The starting design is an 83-residue minibinder that lays its first and fourth helices against a bacterial Ltp family lipoprotein.

Target: DHTPLGNSSSSSKESSSNTNNTSSTFSQQQALRSAETYLKYSAFSKKGLINQLEFEGFSNSDATYAAEHCGADWNEQAFKCAQSYLLYSSFSYKGLVDQLKFEGFTSSQAEYGASKAYK

Starting design: NKEKMEEAIEKMFDFLAFIAGQRPESPEEVEEIVLSEAREVFGDFPEVLERLIEIIEEAGGNKNETYIEVKRYTFRVALLAEQ

Predicted starting complex, target first:
């Protein structure tokens, strides 16, 4: 009888790629949007980003999807994080590497970020 | 409004970097230094300041716990600001 809505149409054909109709697809998109919001404000390790998304209630699989699709380069994230620390405090080189590991970066990412920032 | 909230969020990330760099002589000194900075920076954001004080006091001077819990709160505020 009444087909009330059909056509918001167009206006939104830019929904997710082409499987925009499952809750896992929608929840993955929500996790990704949250990750993009976080990265707007701060650098993250991959582990730290996943942990933060889980703290907000996303499943591990949705948080992992977001971390893998947000476009972050984890070495460059470690570098950006190191720059932020050095802007507000002084660190020994080892202290900076240790703080980056605490943030969740791997040892190689922490060394990359610290060695690039500590100049 | 959104602009004021974004200003608070930027200050909160600066505050996190400040906490990360503290090298105090004792846990009591950590709590005092961090509380003093929070009161100085967030005077114009009383709801944020009240929550930060609670978080900092609950962490009991443990720098890493303080950093983690302030960071969690910061990102919750950032998500709320996006709508």
């Amino acid at each position: 009888d009444h087909t009330p809505l059909g056509n918001s149409s167009s206006s939104s054909k830019e929904s997710s790629s082409n499987t925009n109709n499952t809750s896992s697809t929608f929840s993955q998109q929500q996790a990704l949007r949250s990750a993009e919001t976080y990265l707007k404000y701060s650098a993250f390790s991959k582990k730290g980003l996943i942990n933060q998304l889980e703290f907000e209630g996303f499943s591990n699989s949705d948080a992992t999807y977001a971390a893998e699709h947000c476009g972050a380069d984890w070495n460059e994230q470690a570098f950006k994080c190191a720059q932020s620390y050095l802007l507000y405090s002084s660190f020994s080189y080892k202290g900076l590497v240790d703080q980056l590991k605490f943030e969740g970066f791997t040892s190689s990412q922490a060394e990359y970020g610290a060695s690039k920032a500590y100049k | 409004n959104k602009e004021k909230m974004e200003e608070a969020i930027e200050k909160m990330f600066d505050f996190l970097a400040f906490i990360a760099g503290q090298r105090p002589e004792s846990p009591e000194e950590v709590e005092e230094i961090v509380l003093s900075e929070a009161r100085e920076v967030f005077g114009d954001f009383p709801e944020v300041l009240e929550r930060l004080i609670e978080i900092i006091e609950e962490a009991g001077g443990n720098k890493n716990e303080t950093y983690i819990e302030v960071k969690r709160y910061t990102f919750r505020v950032a998500l709320l600001a996006e709508q």

Binder helix 1 runs across target Tyr41, Tyr85 and Tyr88. Helix 4 reaches from target Phe102 and Glu103, past Phe44 and Phe55, to Thr37 and Tyr38, with salt bridges along this aromatic surface. All structures and binding outcomes here are computed, and none is backed by a measurement.

Each mutant is made from the template, the best design so far. Substitutions are always in the binder, and target residues are labelled as such.

## Phe13Asn

Phe13Asn is predicted to be strongly beneficial. The phenylalanine lies against target Tyr41 and Ser42, whereas the asparagine hydrogen-bonds to the backbone of that tyrosine. Binder Glu6 also gains a hydrogen bond to target Tyr41. A small amide probably suits this exposed backbone better than a bulky ring does. The mutant becomes the template.

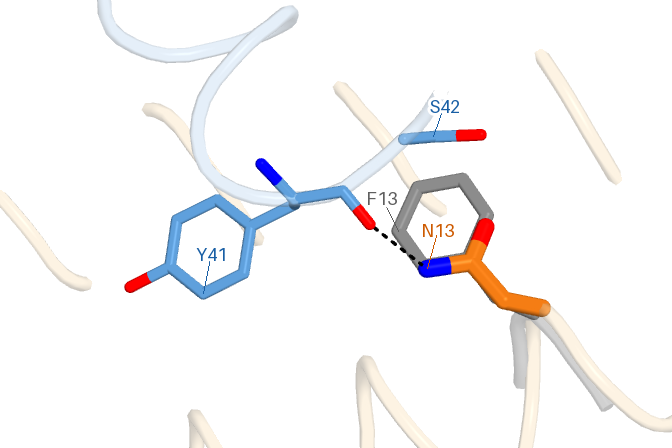
Phe13Asn beside target Tyr41 and Ser42, with the old side chain gray, the new one orange and target residues blue. Here and below, any dashes link polar atoms that lie close in one sampled model; only those that persist from model to model count as bonds in the text.

## Lys2Glu, Glu6Gln, Arg72Asp

Together, Lys2Glu, Glu6Gln and Arg72Asp give a large predicted loss. Glu2 removes a like charge near target Lys40, but Gln6 gives up the salt bridge to that lysine and the hydrogen bond to target Tyr41. Asp72 only grazes target Phe55, which the arginine rests on. The cost cannot be assigned to any one substitution.

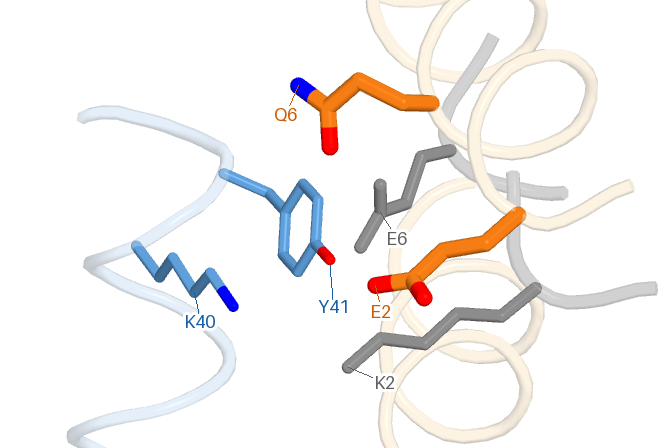
Glu6Gln and Lys2Glu near target Lys40 and Tyr41.

## Asp14Phe

Asp14Phe is predicted to be deleterious. Both side chains touch target Tyr88, but only the aspartate hydrogen-bonds to it, suggesting that the polar partner matters. Binder Glu6 also loses its bonds to target Lys40 and Tyr41.

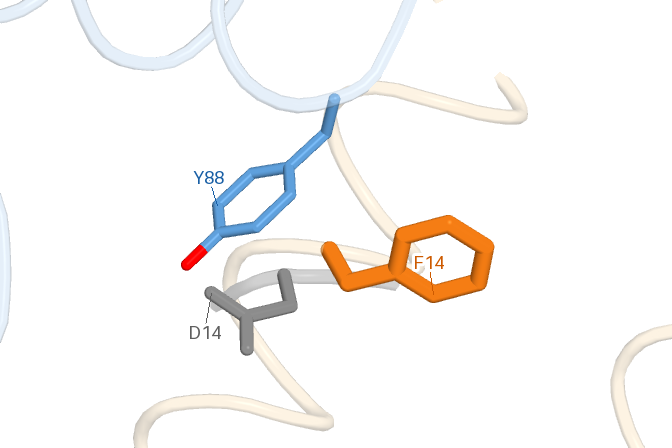
Asp14Phe next to target Tyr88.

## Gly21Tyr

A large loss is predicted for Gly21Tyr. The glycine skims target Ser89 and Phe91, while the tyrosine reaches target Gln99 and Phe102. Contacts lapse elsewhere, including that of binder Arg76 with target Phe55, so the ring may be hard to accommodate.

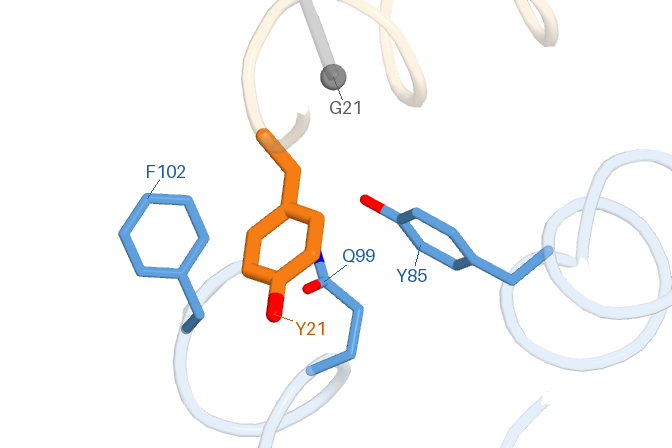
Gly21Tyr with target Tyr85, Gln99 and Phe102, the old binder overlaid on the new pose.

## Ile9Leu

Ile9Leu comes out as a predicted loss. Either isomer sits against target Tyr41. Binder Asn13 gains a hydrogen bond to target Ser42 and binder Arg76 leaves target Phe55, but these changes do not clearly explain the result.

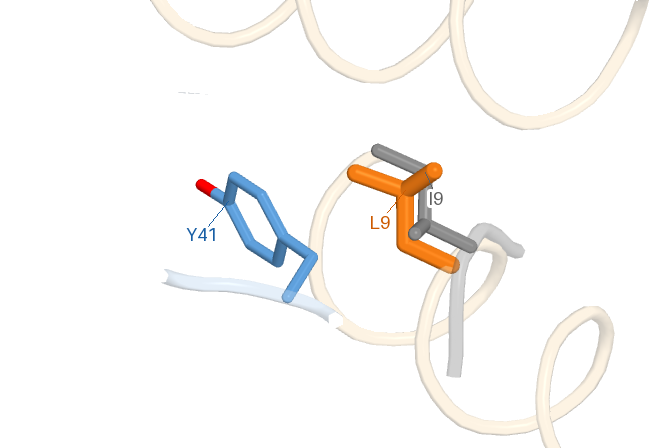
Ile9Leu against target Tyr41.

## Ala17Lys, Asn64Leu, Ile68Val

The combination of Ala17Lys, Asn64Leu and Ile68Val is predicted to be strongly deleterious. Lys17 keeps the alanine's contacts with target Tyr85 and Tyr88 and adds target Ser84 and a backbone hydrogen bond to Ser89. Leu64 still meets target Phe102, but the shorter Val68 does not. Lost packing or crowding by the long lysine could be responsible.

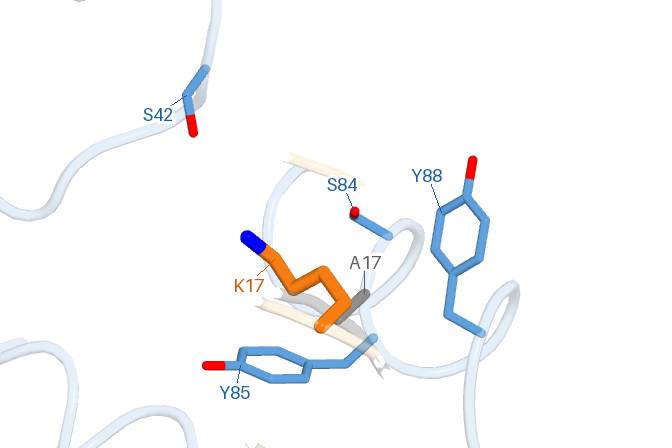
Ala17Lys among target Ser42, Ser84, Tyr85 and Tyr88.

## Asn64Ser

Asn64Ser is predicted to be neutral, and the template stays. Serine touches target Phe102 as asparagine does, so the amide appears dispensable.

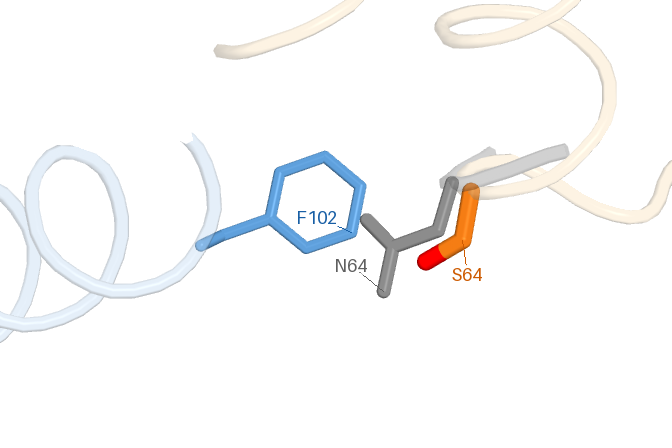
Asn64Ser beside target Phe102.

## Ile9Leu, Arg76Val, Leu79Tyr

Ile9Leu, Arg76Val and Leu79Tyr produce a predicted loss. Val76 gives up the arginine's contact with target Phe55 and its salt bridge to target Glu56. Tyr79 finds no lasting partner where leucine nestles among target Ser34, Thr37, Tyr38 and Glu56. Leu9, still on target Tyr41, is unfavorable alone, so the cost of the other two is uncertain.

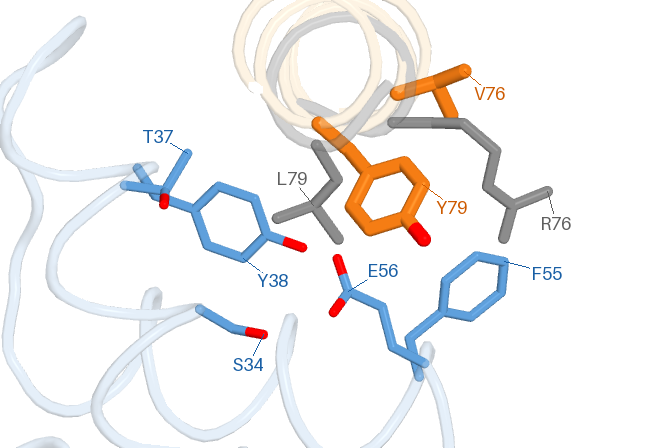
Leu79Tyr and Arg76Val facing target Ser34, Thr37, Tyr38, Phe55 and Glu56.

## Phe75Trp

Phe75Trp is predicted to be deleterious. Tryptophan keeps the contacts with target Tyr38, Ser42, Phe44 and Gln52 and even hydrogen-bonds to that serine. However, binder Glu6 loses target Lys40 and binder Arg76 loses target Phe55. The larger ring may hinder close seating.

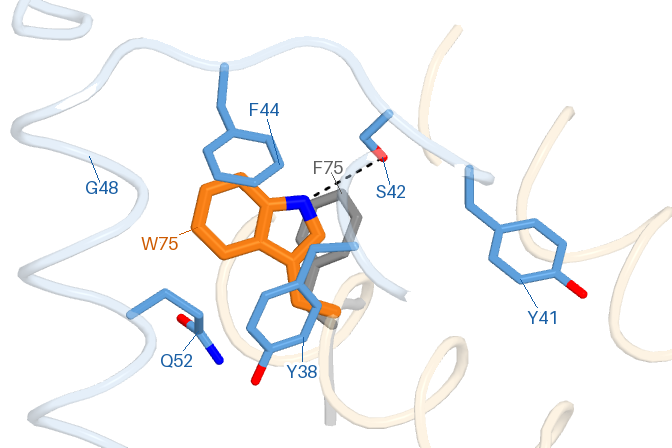
Phe75Trp among target Tyr38, Tyr41, Ser42, Phe44, Gly48 and Gln52.

## Phe18His, Tyr67Phe, Arg72Phe

With Phe18His, Tyr67Phe and Arg72Phe, the predicted loss is large. His18 gains a hydrogen bond to the backbone of target Tyr88, and Phe72 spreads from target Phe55 onto Asn51 and Gln52. Phe67, lacking a hydroxyl, cannot keep the hydrogen bonds to target Tyr85 and Glu103. That is a plausible cause, though it is not tested alone.

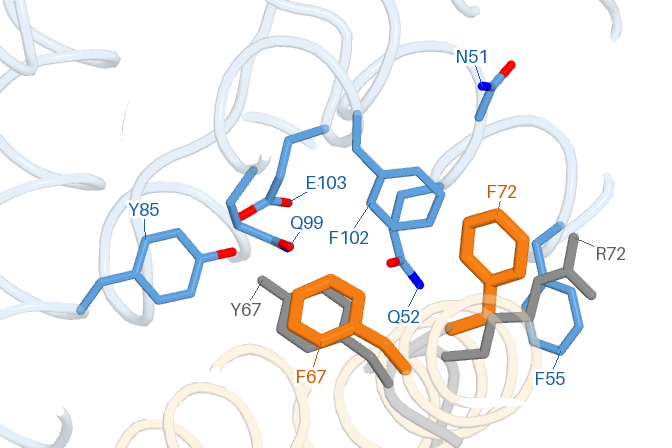
Tyr67Phe and Arg72Phe with target Asn51, Gln52, Phe55, Tyr85, Gln99, Phe102 and Glu103.

## Ala20Ser

Ala20Ser leaves predicted binding essentially unchanged and is not carried forward. Both small residues fit against target Tyr85 and Gln99, and the hydroxyl adds no hydrogen bond to the target.

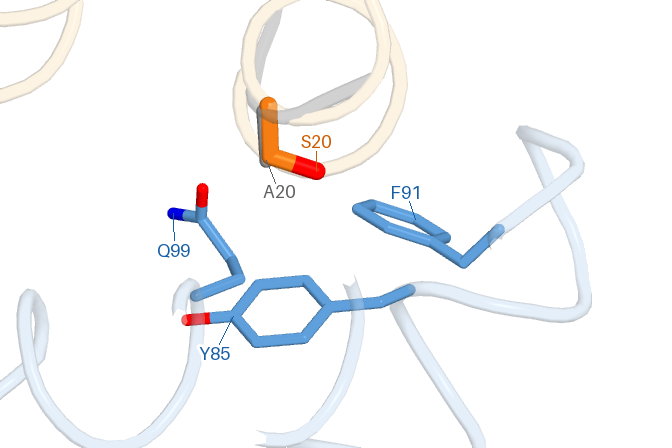
Ala20Ser near target Tyr85, Phe91 and Gln99.

## Ala17Leu, Arg23Phe, Arg72Ala

Ala17Leu, Arg23Phe and Arg72Ala are jointly predicted to be strongly deleterious. The binder shifts, with Leu17 meeting target Cys81 instead of Tyr85 and Tyr88. Phe23 loses the arginine's hydrogen bond to the backbone of target Ser90, while Ala72 still touches target Phe55. Binder Asn13 loses its bond to the target Tyr41 backbone. Bulk at position 17 may help displace helix 1.

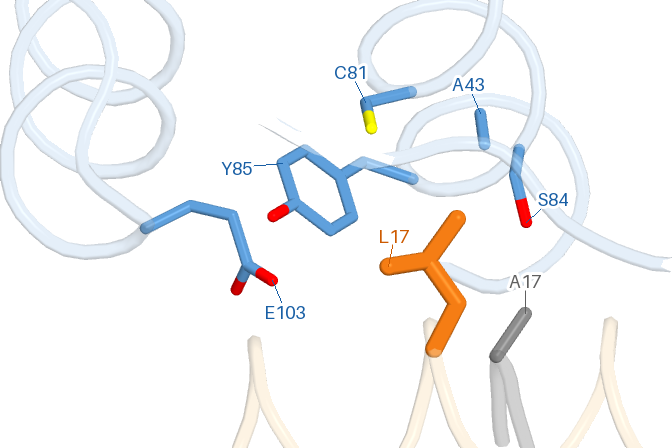
Ala17Leu with target Ala43, Cys81, Ser84, Tyr85 and Glu103, the old binder overlaid on the new pose.

## Asn64Asp, Arg72Ile, Phe75Ile

Asn64Asp, Arg72Ile and Phe75Ile are neutral in the prediction, so the template is kept. Asp64 stays on target Phe102 and Ile72 on target Phe55. Ile75 retains target Tyr38, Phe44 and Gln52 but lets go of Ser42. Binder Lys71 gains a hydrogen bond to the target Ala43 backbone, while binder Leu79 loses some packing. Position 75 seems not to need a ring.

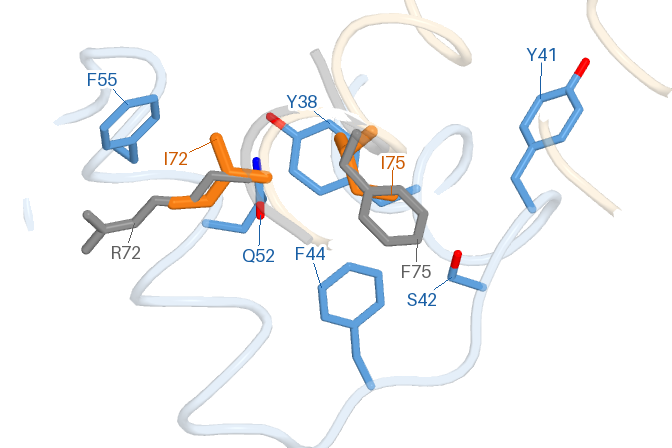
Phe75Ile and Arg72Ile with target Tyr38, Tyr41, Ser42, Phe44, Gln52 and Phe55.

## Glu6Trp, Ala20Leu, Arg72Gln

Glu6Trp, Ala20Leu and Arg72Gln bring a large predicted loss. Trp6 touches target Tyr41 but forms neither the glutamate's hydrogen bond to it nor the salt bridge to target Lys40. Leu20 only brushes target Tyr85 and Gln99, where alanine fits. Gln72 keeps target Phe55 and adds a backbone hydrogen bond to target Gln52. Binder Ile9 and Asn13 lose contacts with target Tyr41, suggesting trouble along helix 1.

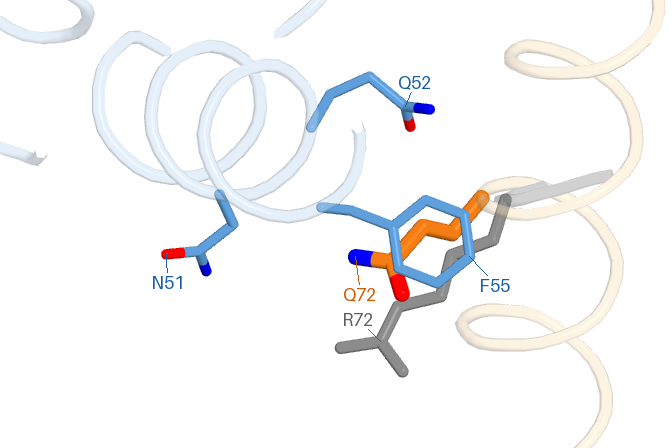
Arg72Gln beside target Asn51, Gln52 and Phe55.

## Ala17Asn, Arg72Gln, Phe75Gly

Ala17Asn, Arg72Gln and Phe75Gly give a predicted gain. Asn17 trades target Tyr85 for Ser84 and keeps Tyr88. Gln72 stays on target Phe55 and makes the backbone hydrogen bond to target Gln52. Gly75 surrenders nearly all the ring's contacts, and salt bridges from binder Glu6 and Arg76 lapse. Yet binder Asn13 now bonds to target Ser42, and binder Lys71 to the target Ala43 backbone. Less bulk may let the helices settle better, although those bonds also appear in unimproved mutants. All three substitutions enter the template.

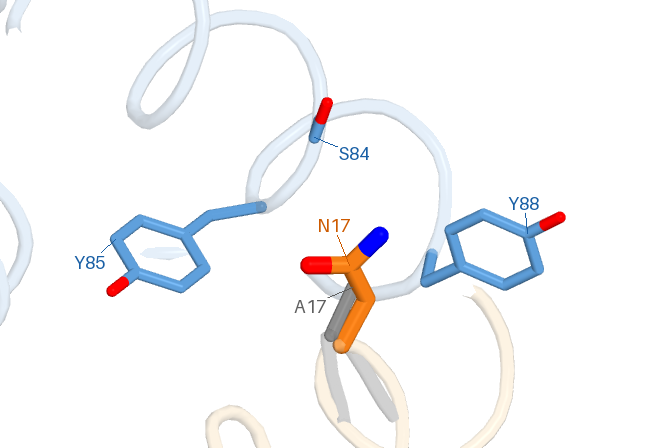
Ala17Asn beside target Ser84, Tyr85 and Tyr88.

## Asn17Ala, Gln72Arg, Ala81Ile

Asn17Ala, Gln72Arg and Ala81Ile are predicted to be neutral and are not adopted. Ala17 returns to target Tyr85, Arg72 holds the same partners as the glutamine, and Ile81 makes fuller contact with target Tyr41 than alanine does. Since both reversions are tolerated, Gly75 may underlie the preceding gain, but Ile81 could be compensating.

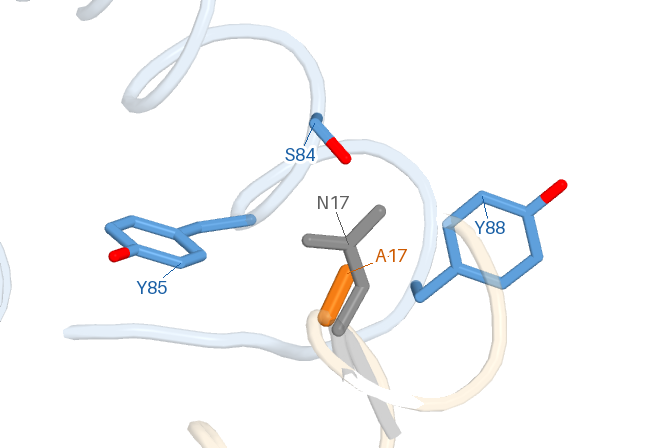
Asn17Ala near target Ser84, Tyr85 and Tyr88.

## The resulting design

The best design carries Phe13Asn, Ala17Asn, Arg72Gln and Phe75Gly. Its interface is modelled with confidence, and it is predicted to bind far better than the starting design.

Final design: NKEKMEEAIEKMNDFLNFIAGQRPESPEEVEEIVLSEAREVFGDFPEVLERLIEIIEEAGGNKNETYIEVKQYTGRVALLAEQ

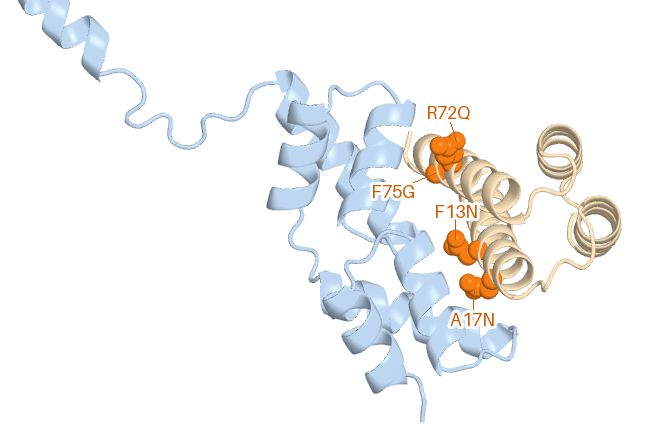
The final complex, with the target pale blue, the binder pale orange and side chains that differ from the start as orange spheres.

## What the target wants

On helix 1, the predictions favor polar partners for the target's tyrosines and neighboring backbone. The clearest case is Asn13 at target Tyr41 and Ser42, followed by Asp14 at target Tyr88. Isoleucine is preferred to leucine at position 9. Binder positions 17, 20 and 21 do best when small, and mutants replacing Glu6 fare poorly, though always with other substitutions present.

On helix 4, the favored designs keep Tyr67 bonded to target Tyr85 and Glu103, Lys71 paired with target Glu103, Ile68 on target Phe102, Leu79 by target Tyr38 and Glu82 at target Lys40. These roles are inferred from contacts and combined substitutions. Position 64 accepts small polar residues, and position 72 accepts several side chains that reach target Phe55. Position 75 can do without a side chain.

The predictions mainly discourage added bulk: aromatic rings at binder positions 13, 14 and 21, tryptophan at 75, and packing gained at the expense of a hydrogen bond.